Mutating an antibody Fv against a Moraxella cuniculi LprI-domain protein

The target was the lysozyme inhibitor LprI N-terminal domain-containing protein of Moraxella cuniculi, possibly a single domain of it.

Target sequence: MKIYHLITATATALLLLTTAPAQANQAKFKKIERELKQCSKDARGSYVYGSCVIGAVDDYRKLMNASKRSKLKQAERACAIKAAREESNFDYDHDTYGLESLSNAGRIGAAECQLKAARRIAKQR

Starting heavy and light chains, each numbered sequentially: VH: QVQLVQSGAEVKKPGASVKVSCKASGYKFTWYYIHWVRQAPGQGLEWMGWIKPNDGKTNYAQKFQGRVTMTRDTSISTAYMELSRLRSDDTAVYYCARSAYFILGPEDYDLDYWGQGTLVTVSS VL: DIQMTQSPSSLSASVGDRVTITCRASQSINKYLNWYQQKPGKAPKLLIYAASNLDSGVPSRFSGSGSGTDFTLTISSLQPEDFATYYCQQGLGGIYTFGQGTKVEIK

Computed backbone of the complex, before any changes:
Amino acid sequence: MKIYHLITATATALLLLTTAPAQANQAKFKKIERELKQCSKDARGSYVYGSCVIGAVDDYRKLMNASKRSKLKQAERACAIKAAREESNFDYDHDTYGLESLSNAGRIGAAECQLKAARRIAKQR
Amino acid sequence: QVQLVQSGAEVKKPGASVKVSCKASGYKFTWYYIHWVRQAPGQGLEWMGWIKPNDGKTNYAQKFQGRVTMTRDTSISTAYMELSRLRSDDTAVYYCARSAYFILGPEDYDLDYWGQGTLVTVSS
Amino acid sequence: DIQMTQSPSSLSASVGDRVTITCRASQSINKYLNWYQQKPGKAPKLLIYAASNLDSGVPSRFSGSGSGTDFTLTISSLQPEDFATYYCQQGLGGIYTFGQGTKVEIK
């Protein structure tokens, strides 16, 4: 009984640490992707489509712990820098902020880069 | 499809407060800003501010700073605007409207869907 | 705040006329200007976004142009259903301002 309780508690704790958050989040990931697909289908143009993408990133962020949110913040910055560098609008002194100077295509590209990162980070063990 | 449905007309006395609701349907409420815009009888449109429903962040027009409070309840997809210390010149139709997020670009987002408006009459 | 000045404040025109409404911003807003149509007793309706793009379902007789500080809305052949008030709007820095409106009356 004592060993069985310890094994059961250990298995439950391990299940909660390794599988329960991942399994619960899988349904939530699928929901985000369905909502993104519907939002994208209804979008009139790049402005509304971009809002769909950033909304999905925000929803993925809500499913992350502090470590994952820190990784996402770093990835979001890297995506913005990449987009700014490609358009030669990078403000190196501010290190994260050339987005105001980006074309609409550059802003969409940065947002899609951020979504790809959010998907990857949210699904990490 | 996309709808913004507002609460009904109200009559208030000077010094009171009013709280107008705006219920959203047909889209993901937390992915779009909600703005409040008012129109006094026979007058033009006056922007009051916006709320970001995702996190509750607000930005108020300077004229209304200190008198306006914008909130939301994401569980029922509803935004609220409360205007305090009402005066007779606050008599207007109050609209809610949505816009895309600003993160994707500068301040070029349109107000693509509007509520039906809520008449607030302030009279002694 | 960026002030938006519309001209004229009102106009009367006949069906079939070409109507031009102007909007001037107190500082450059690039091409990020929107136009709205409002009929009496109704909420405003988005007409044109980003200076020149027609919203879905807007008749092709409507057009917009301009960038920087000077913008125009044109109705190439005015129709009876175009009796309305028209507003320009900008949102630079997340702070929105509207022009004072232009009332179009059909003779």

All structures and outcomes here were computed predictions, and none came from an assay.

Round 1. The heavy Tyr109Trp variant was expected to bind less tightly than the parent, meaning the best design so far, here the starting Fv. Tyr109, in CDR-H3, had made no consistent contact with the target, and the variant could not be placed on the target with confidence. The contacts did not explain the loss, and the mutation was dropped.

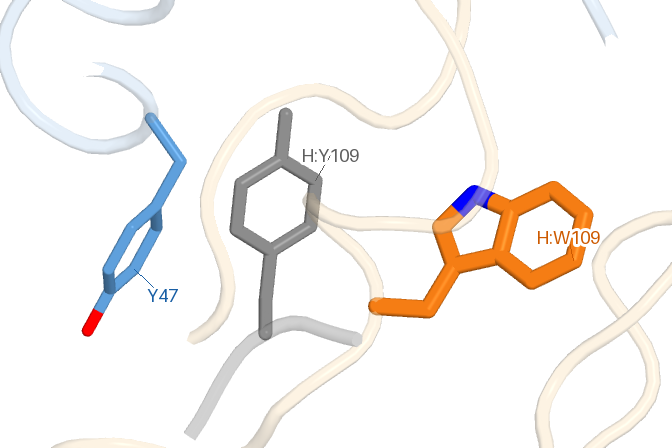
Heavy Tyr109Trp with target Tyr47, showing the old side chain in gray, the new one in orange and the target in blue. Only one of the repeated predictions is pictured each time, with dashes for its possible hydrogen bonds; the text counts only contacts that most of the models share.

Round 2. The heavy Lys28Arg/light Tyr32Lys variant was predicted to engage the target less strongly than the parent. Heavy Lys28, in CDR-H1, had formed salt bridges with target Glu35 and Asp59, close to the like charge of target Lys31. Light Tyr32, in CDR-L1, had only grazed target Tyr47 and Arg107. Arginine kept the charge at heavy 28, while the new lysine may have been repelled by target Arg107. With no reliable model of the complex, neither mutation could be singled out, and both were discarded.

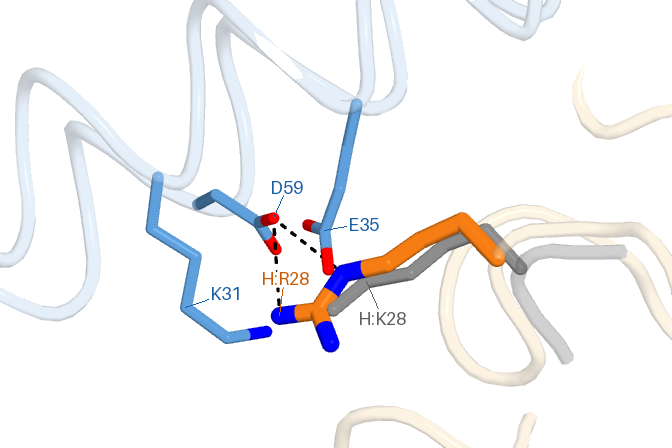
Heavy Lys28Arg with target Lys31, Glu35 and Asp59.

Round 3. With heavy Lys28Gln, predicted affinity was compromised. Glutamine is about as long as lysine but neutral, so it could not form the salt bridges to target Glu35 and Asp59. That was a plausible cause, although the variant's pose was too uncertain to confirm it. Lys28 stayed.

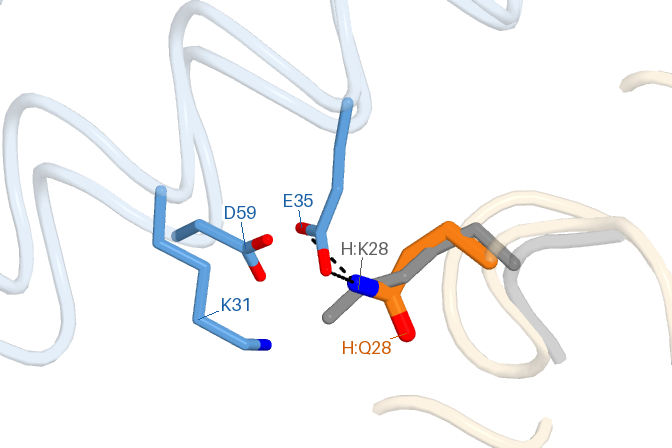
Heavy Lys28Gln with target Lys31, Glu35 and Asp59.

Round 4. Light Tyr49Val was predicted to leave the Fv less able to bind. This framework tyrosine had rested against target Tyr47, and a short, branched valine probably could not replace the ring's reach and flat surface. No dependable pose emerged, and the parent was retained.

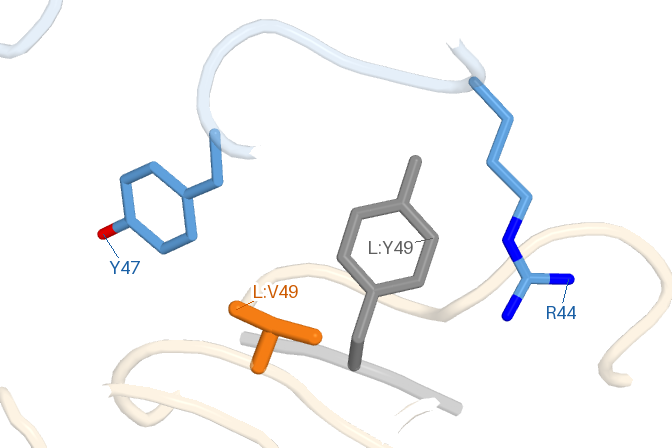
Light Tyr49Val with target Arg44 and Tyr47.

Round 5. The Fv bearing heavy Lys28Tyr/Tyr109Val underperformed the parent in the prediction and had no well-defined pose. Tyrosine at 28 removed the charge that had paired with target Glu35 and Asp59, while valine replaced a ring with no stable contact. Both positions had already suffered from single mutations, so either could have contributed. Neither change was kept.

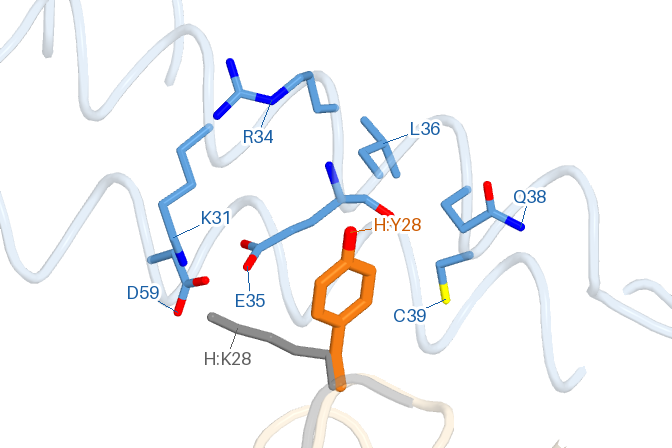
Heavy Lys28Tyr laid onto the parent's pose, with target residues including Lys31, Glu35 and Asp59.

Round 6. The affinity of heavy Trp31Phe/Tyr101Phe was estimated to be lower than the parent's. Trp31, in CDR-H1, had been buried against target Glu35, Leu36, Cys39, Cys52, Gly55, Ala56 and Asp59, with hydrogen bonds to target Ser51, Gly55 and Asp59. Phenylalanine is smaller and lacks the indole NH. Tyr101, in CDR-H3, had bonded to target Ser51 through its backbone, which phenylalanine could also do. The tryptophan was therefore the likelier source of the loss, but it was not isolated and the pose was uncertain. The pair was dropped.

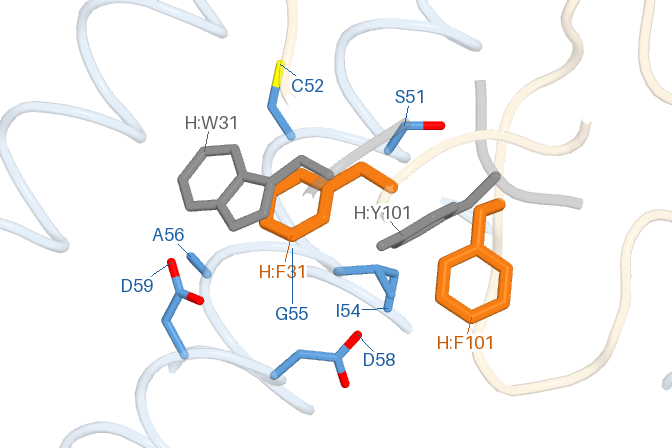
Heavy Trp31Phe/Tyr101Phe with target residues including Ser51, Ile54, Gly55, Asp58 and Asp59.

Round 7. The heavy Tyr109Arg variant was expected to bind less tightly than the parent, which stayed in place. As with tryptophan, there was no trustworthy pose and no lost contact to point to. Tyr109 may have helped to shape CDR-H3 in a way that neither a larger ring nor a flexible, charged side chain could.

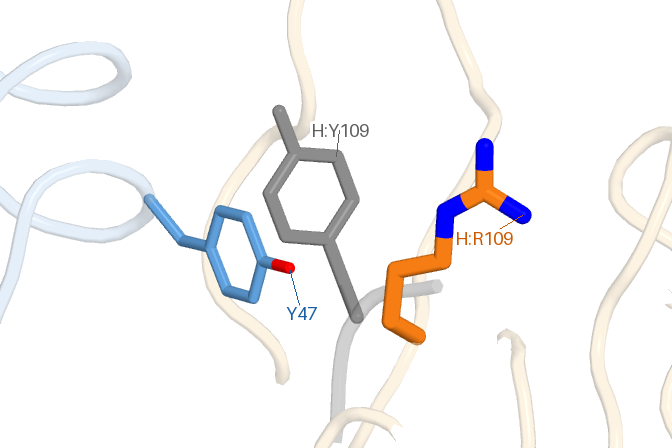
Heavy Tyr109Arg laid onto the parent's pose, with target Tyr47.

Round 8. The heavy Tyr32Phe variant was predicted to engage the target far more strongly than the parent. Tyr32, in CDR-H1, had packed against target Cys39 and Val48, and phenylalanine kept those contacts while also reaching target Ser51. Removing the hydroxyl probably let the ring settle into this largely nonpolar patch without burying a polar group. Elsewhere, heavy Pro106 gained contact with target Glu100, while the salt bridges from heavy Lys28 to target Asp59 and from heavy Asp110 to target Arg44 disappeared. This variant became the parent.

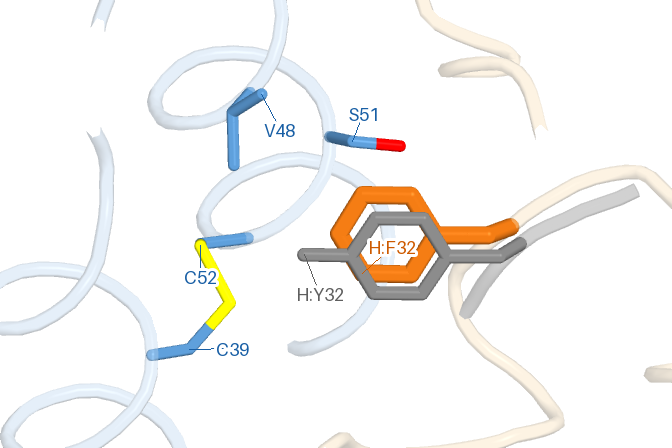
Heavy Tyr32Phe with target Cys39, Val48, Ser51 and Cys52.

Round 9. With heavy Trp31Leu/Arg98Lys, predicted affinity was severely compromised, and the Fv could not be positioned reliably. Leucine offered neither the broad surface of Trp31 nor its side-chain hydrogen bonding. Arg98, at the base of CDR-H3, had only brushed target Val48. Losing the tryptophan was the more obvious explanation, but a contribution from the lysine could not be excluded. Both were discarded.

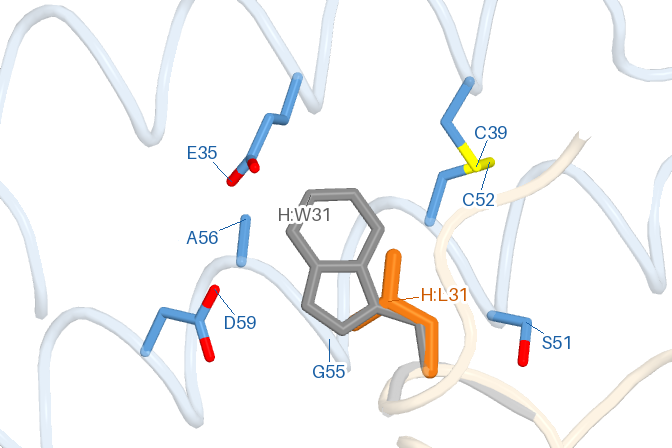
Heavy Trp31Leu laid onto the parent's pose, with target residues including Glu35, Cys39, Ser51, Gly55 and Asp59.

Round 10. Heavy Phe32Asn/Ile34Met was predicted to leave the Fv much less able to bind. The small, polar asparagine lost the ring's contacts with target Cys39, Val48 and Ser51. Heavy Ala100 also came away from target Tyr47, and heavy Pro106 from target Glu100. Position 34 had no steady contact with either side chain, which pointed toward the vacated patch, though methionine could have acted indirectly. The parent was unchanged.

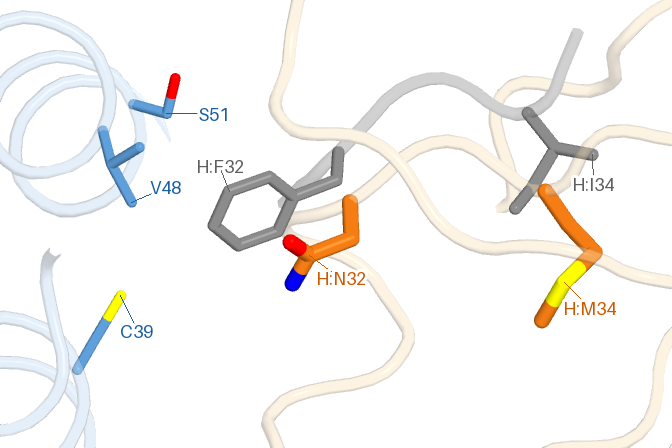
Heavy Phe32Asn/Ile34Met with target Cys39, Val48 and Ser51.

Round 11. The Fv bearing heavy Tyr109Thr was predicted to underperform the parent. In this parent, unlike the starting design, Tyr109 lay against target Tyr47. Threonine lost that contact, presumably because it was too short. Since the larger tryptophan had also fared worse in the starting design, the position seemed to need tyrosine's particular shape, and Tyr109 was kept.

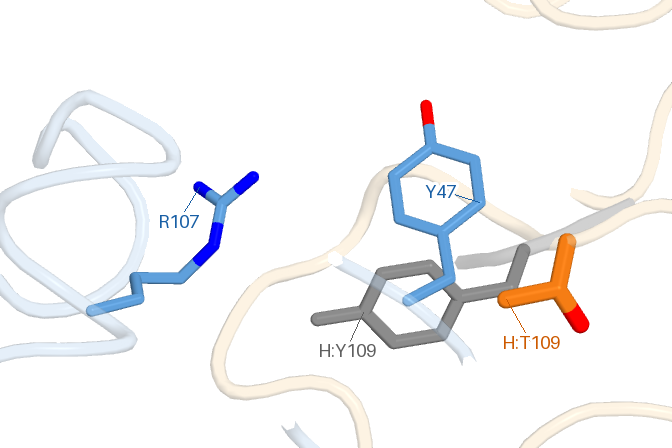
Heavy Tyr109Thr with target Tyr47 and Arg107.

Round 12. The affinity of heavy Arg98Gln/Tyr101Phe was estimated to be far lower than the parent's. Phe101 retained the backbone bond to target Ser51 and the packing against target Ile54, but lost the hydrogen bond that Tyr101 made to target Asp58 in this parent. Gln98 lost arginine's slight contact with target Val48. Heavy Ala100 and Pro106 again left target Tyr47 and Glu100, suggesting a shift in CDR-H3. The two mutations could not be separated, and neither was carried forward.

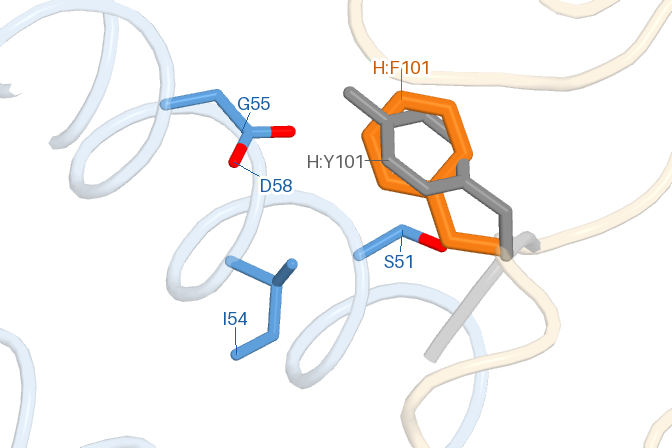
Heavy Tyr101Phe with target Ser51, Ile54, Gly55 and Asp58.

Round 13. The heavy Tyr101Thr variant was expected to bind about as well as the parent. Threonine gave up the contacts with target Ile54 and Asp58, but kept the backbone bond to target Ser51 and added a side-chain bond to the same residue, which may have compensated. The ring was thus dispensable, hinting that Arg98Gln had mattered in round 12. With no clear gain, Tyr101 stayed.

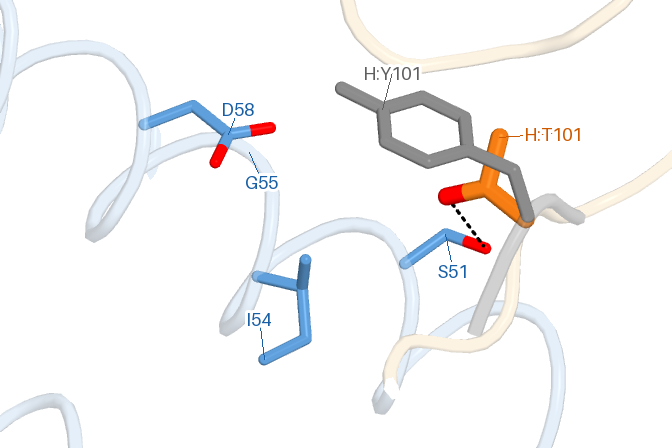
Heavy Tyr101Thr with target Ser51, Ile54, Gly55 and Asp58.

Round 14. The heavy Phe32Ser/light Ala50Gly variant was predicted to engage the target far less strongly than the parent. Serine lost the contacts with target Cys39, Val48 and Ser51, and new packing of heavy Tyr101 against target Gly55 and Asp58 did not make up the difference. Light 50, in CDR-L2, only skimmed target Tyr47 both before and after. The missing ring was the likelier cause, although it was not tested alone. Both mutations were dropped.

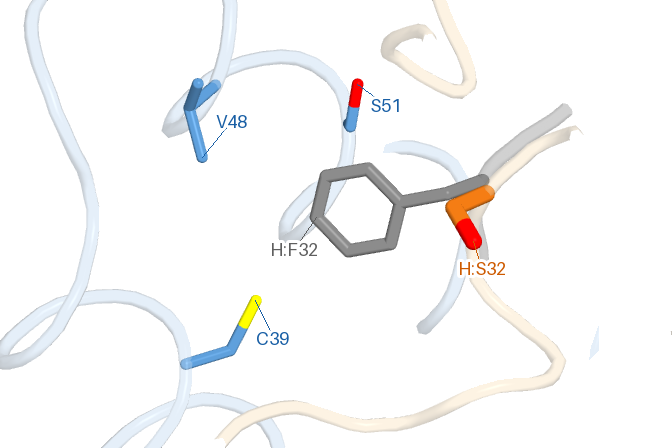
Heavy Phe32Ser with target Cys39, Val48 and Ser51.

Round 15. With heavy Phe102Lys/Asp110Pro, both in CDR-H3, predicted affinity improved. Phe102 had packed against target Gly50 and Ile108, whereas lysine made no lasting contact. Asp110 had been only marginally in touch with target Tyr47, whereas proline packed against it. Proline's nonpolar ring may have suited that aromatic surface and stiffened the loop, but the gain could be credited only to the pair. Both mutations entered the new parent.

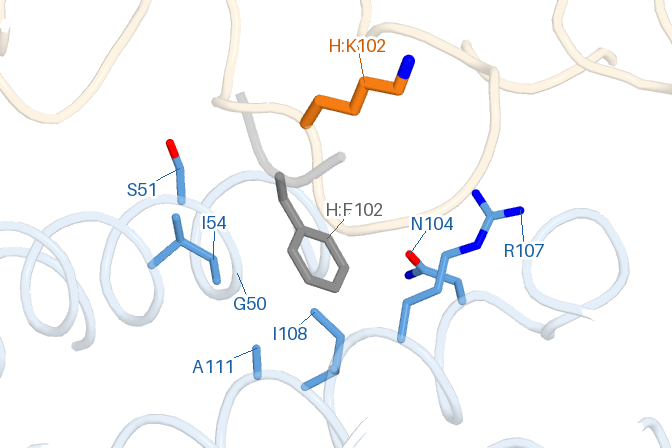
Heavy Phe102Lys with target residues including Gly50, Ile54, Arg107 and Ile108.

Round 16. Heavy Phe32Ile/Ile103Phe was predicted to leave the Fv much less able to bind. Ile32 lost target Cys39 and Val48 and only grazed target Ser51, suggesting that a branched hydrophobic side chain could not stand in for the flat ring. In CDR-H3, Phe103 kept isoleucine's contacts with target Ile54 and Arg107 but exchanged target Gly50 for Ala111. Heavy Leu104 gained contact with target Arg107, while heavy Tyr101 left target Ile54. Either mutation could have contributed, and neither was kept.

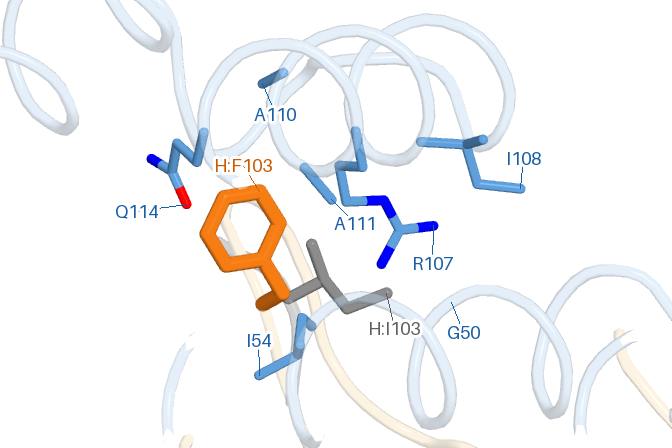
Heavy Ile103Phe with target residues including Gly50, Ile54, Arg107 and Ala111.

The best design overall was the round 15 variant, heavy Tyr32Phe/Phe102Lys/Asp110Pro, with the light chain unchanged. It had a confidently modelled interface and was predicted to bind far better than the starting Fv.

Final sequence: VH: QVQLVQSGAEVKKPGASVKVSCKASGYKFTWFYIHWVRQAPGQGLEWMGWIKPNDGKTNYAQKFQGRVTMTRDTSISTAYMELSRLRSDDTAVYYCARSAYKILGPEDYPLDYWGQGTLVTVSS VL: DIQMTQSPSSLSASVGDRVTITCRASQSINKYLNWYQQKPGKAPKLLIYAASNLDSGVPSRFSGSGSGTDFTLTISSLQPEDFATYYCQQGLGGIYTFGQGTKVEIK

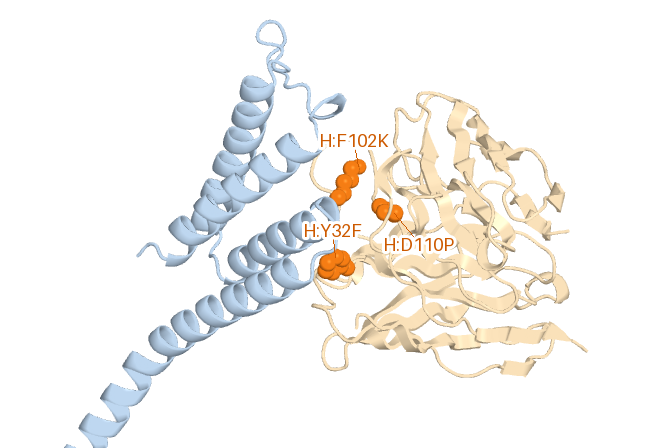
The final complex, with the target in pale blue, the Fv in pale orange and the side chains that differ from the start as orange spheres.

Against this target, the predictions favored aromatic CDR-H1 side chains on the helical surface around target Cys39 and Ser51. Heavy 31 did best as tryptophan, combining broad packing with hydrogen bonds, although its replacements were only tried in pairs. Heavy 32 did best as phenylalanine, and that gain was the only one isolated to a single mutation. Target Tyr47 formed another center, surrounded by heavy Ala100, Tyr109 and Pro110 and light Tyr49. Charged partners complemented this packing: heavy Lys28 with target Glu35, heavy Lys52 with target Asp58, heavy Glu107 with target Arg107, and light Asp55 with target Arg44. Of these, only Lys28 was varied. Heavy 101 tolerated threonine with its backbone bond to target Ser51 intact, and heavy 102 could give up its ring, at least alongside Pro110.

The predictions disfavored a hydroxyl on the heavy 32 ring, a neutral residue at heavy 28, valine at light 49, and every replacement tried for heavy Tyr109. On the weaker evidence of paired mutations, they also argued against shrinking heavy Trp31, removing the ring at heavy 32 or replacing heavy Arg98.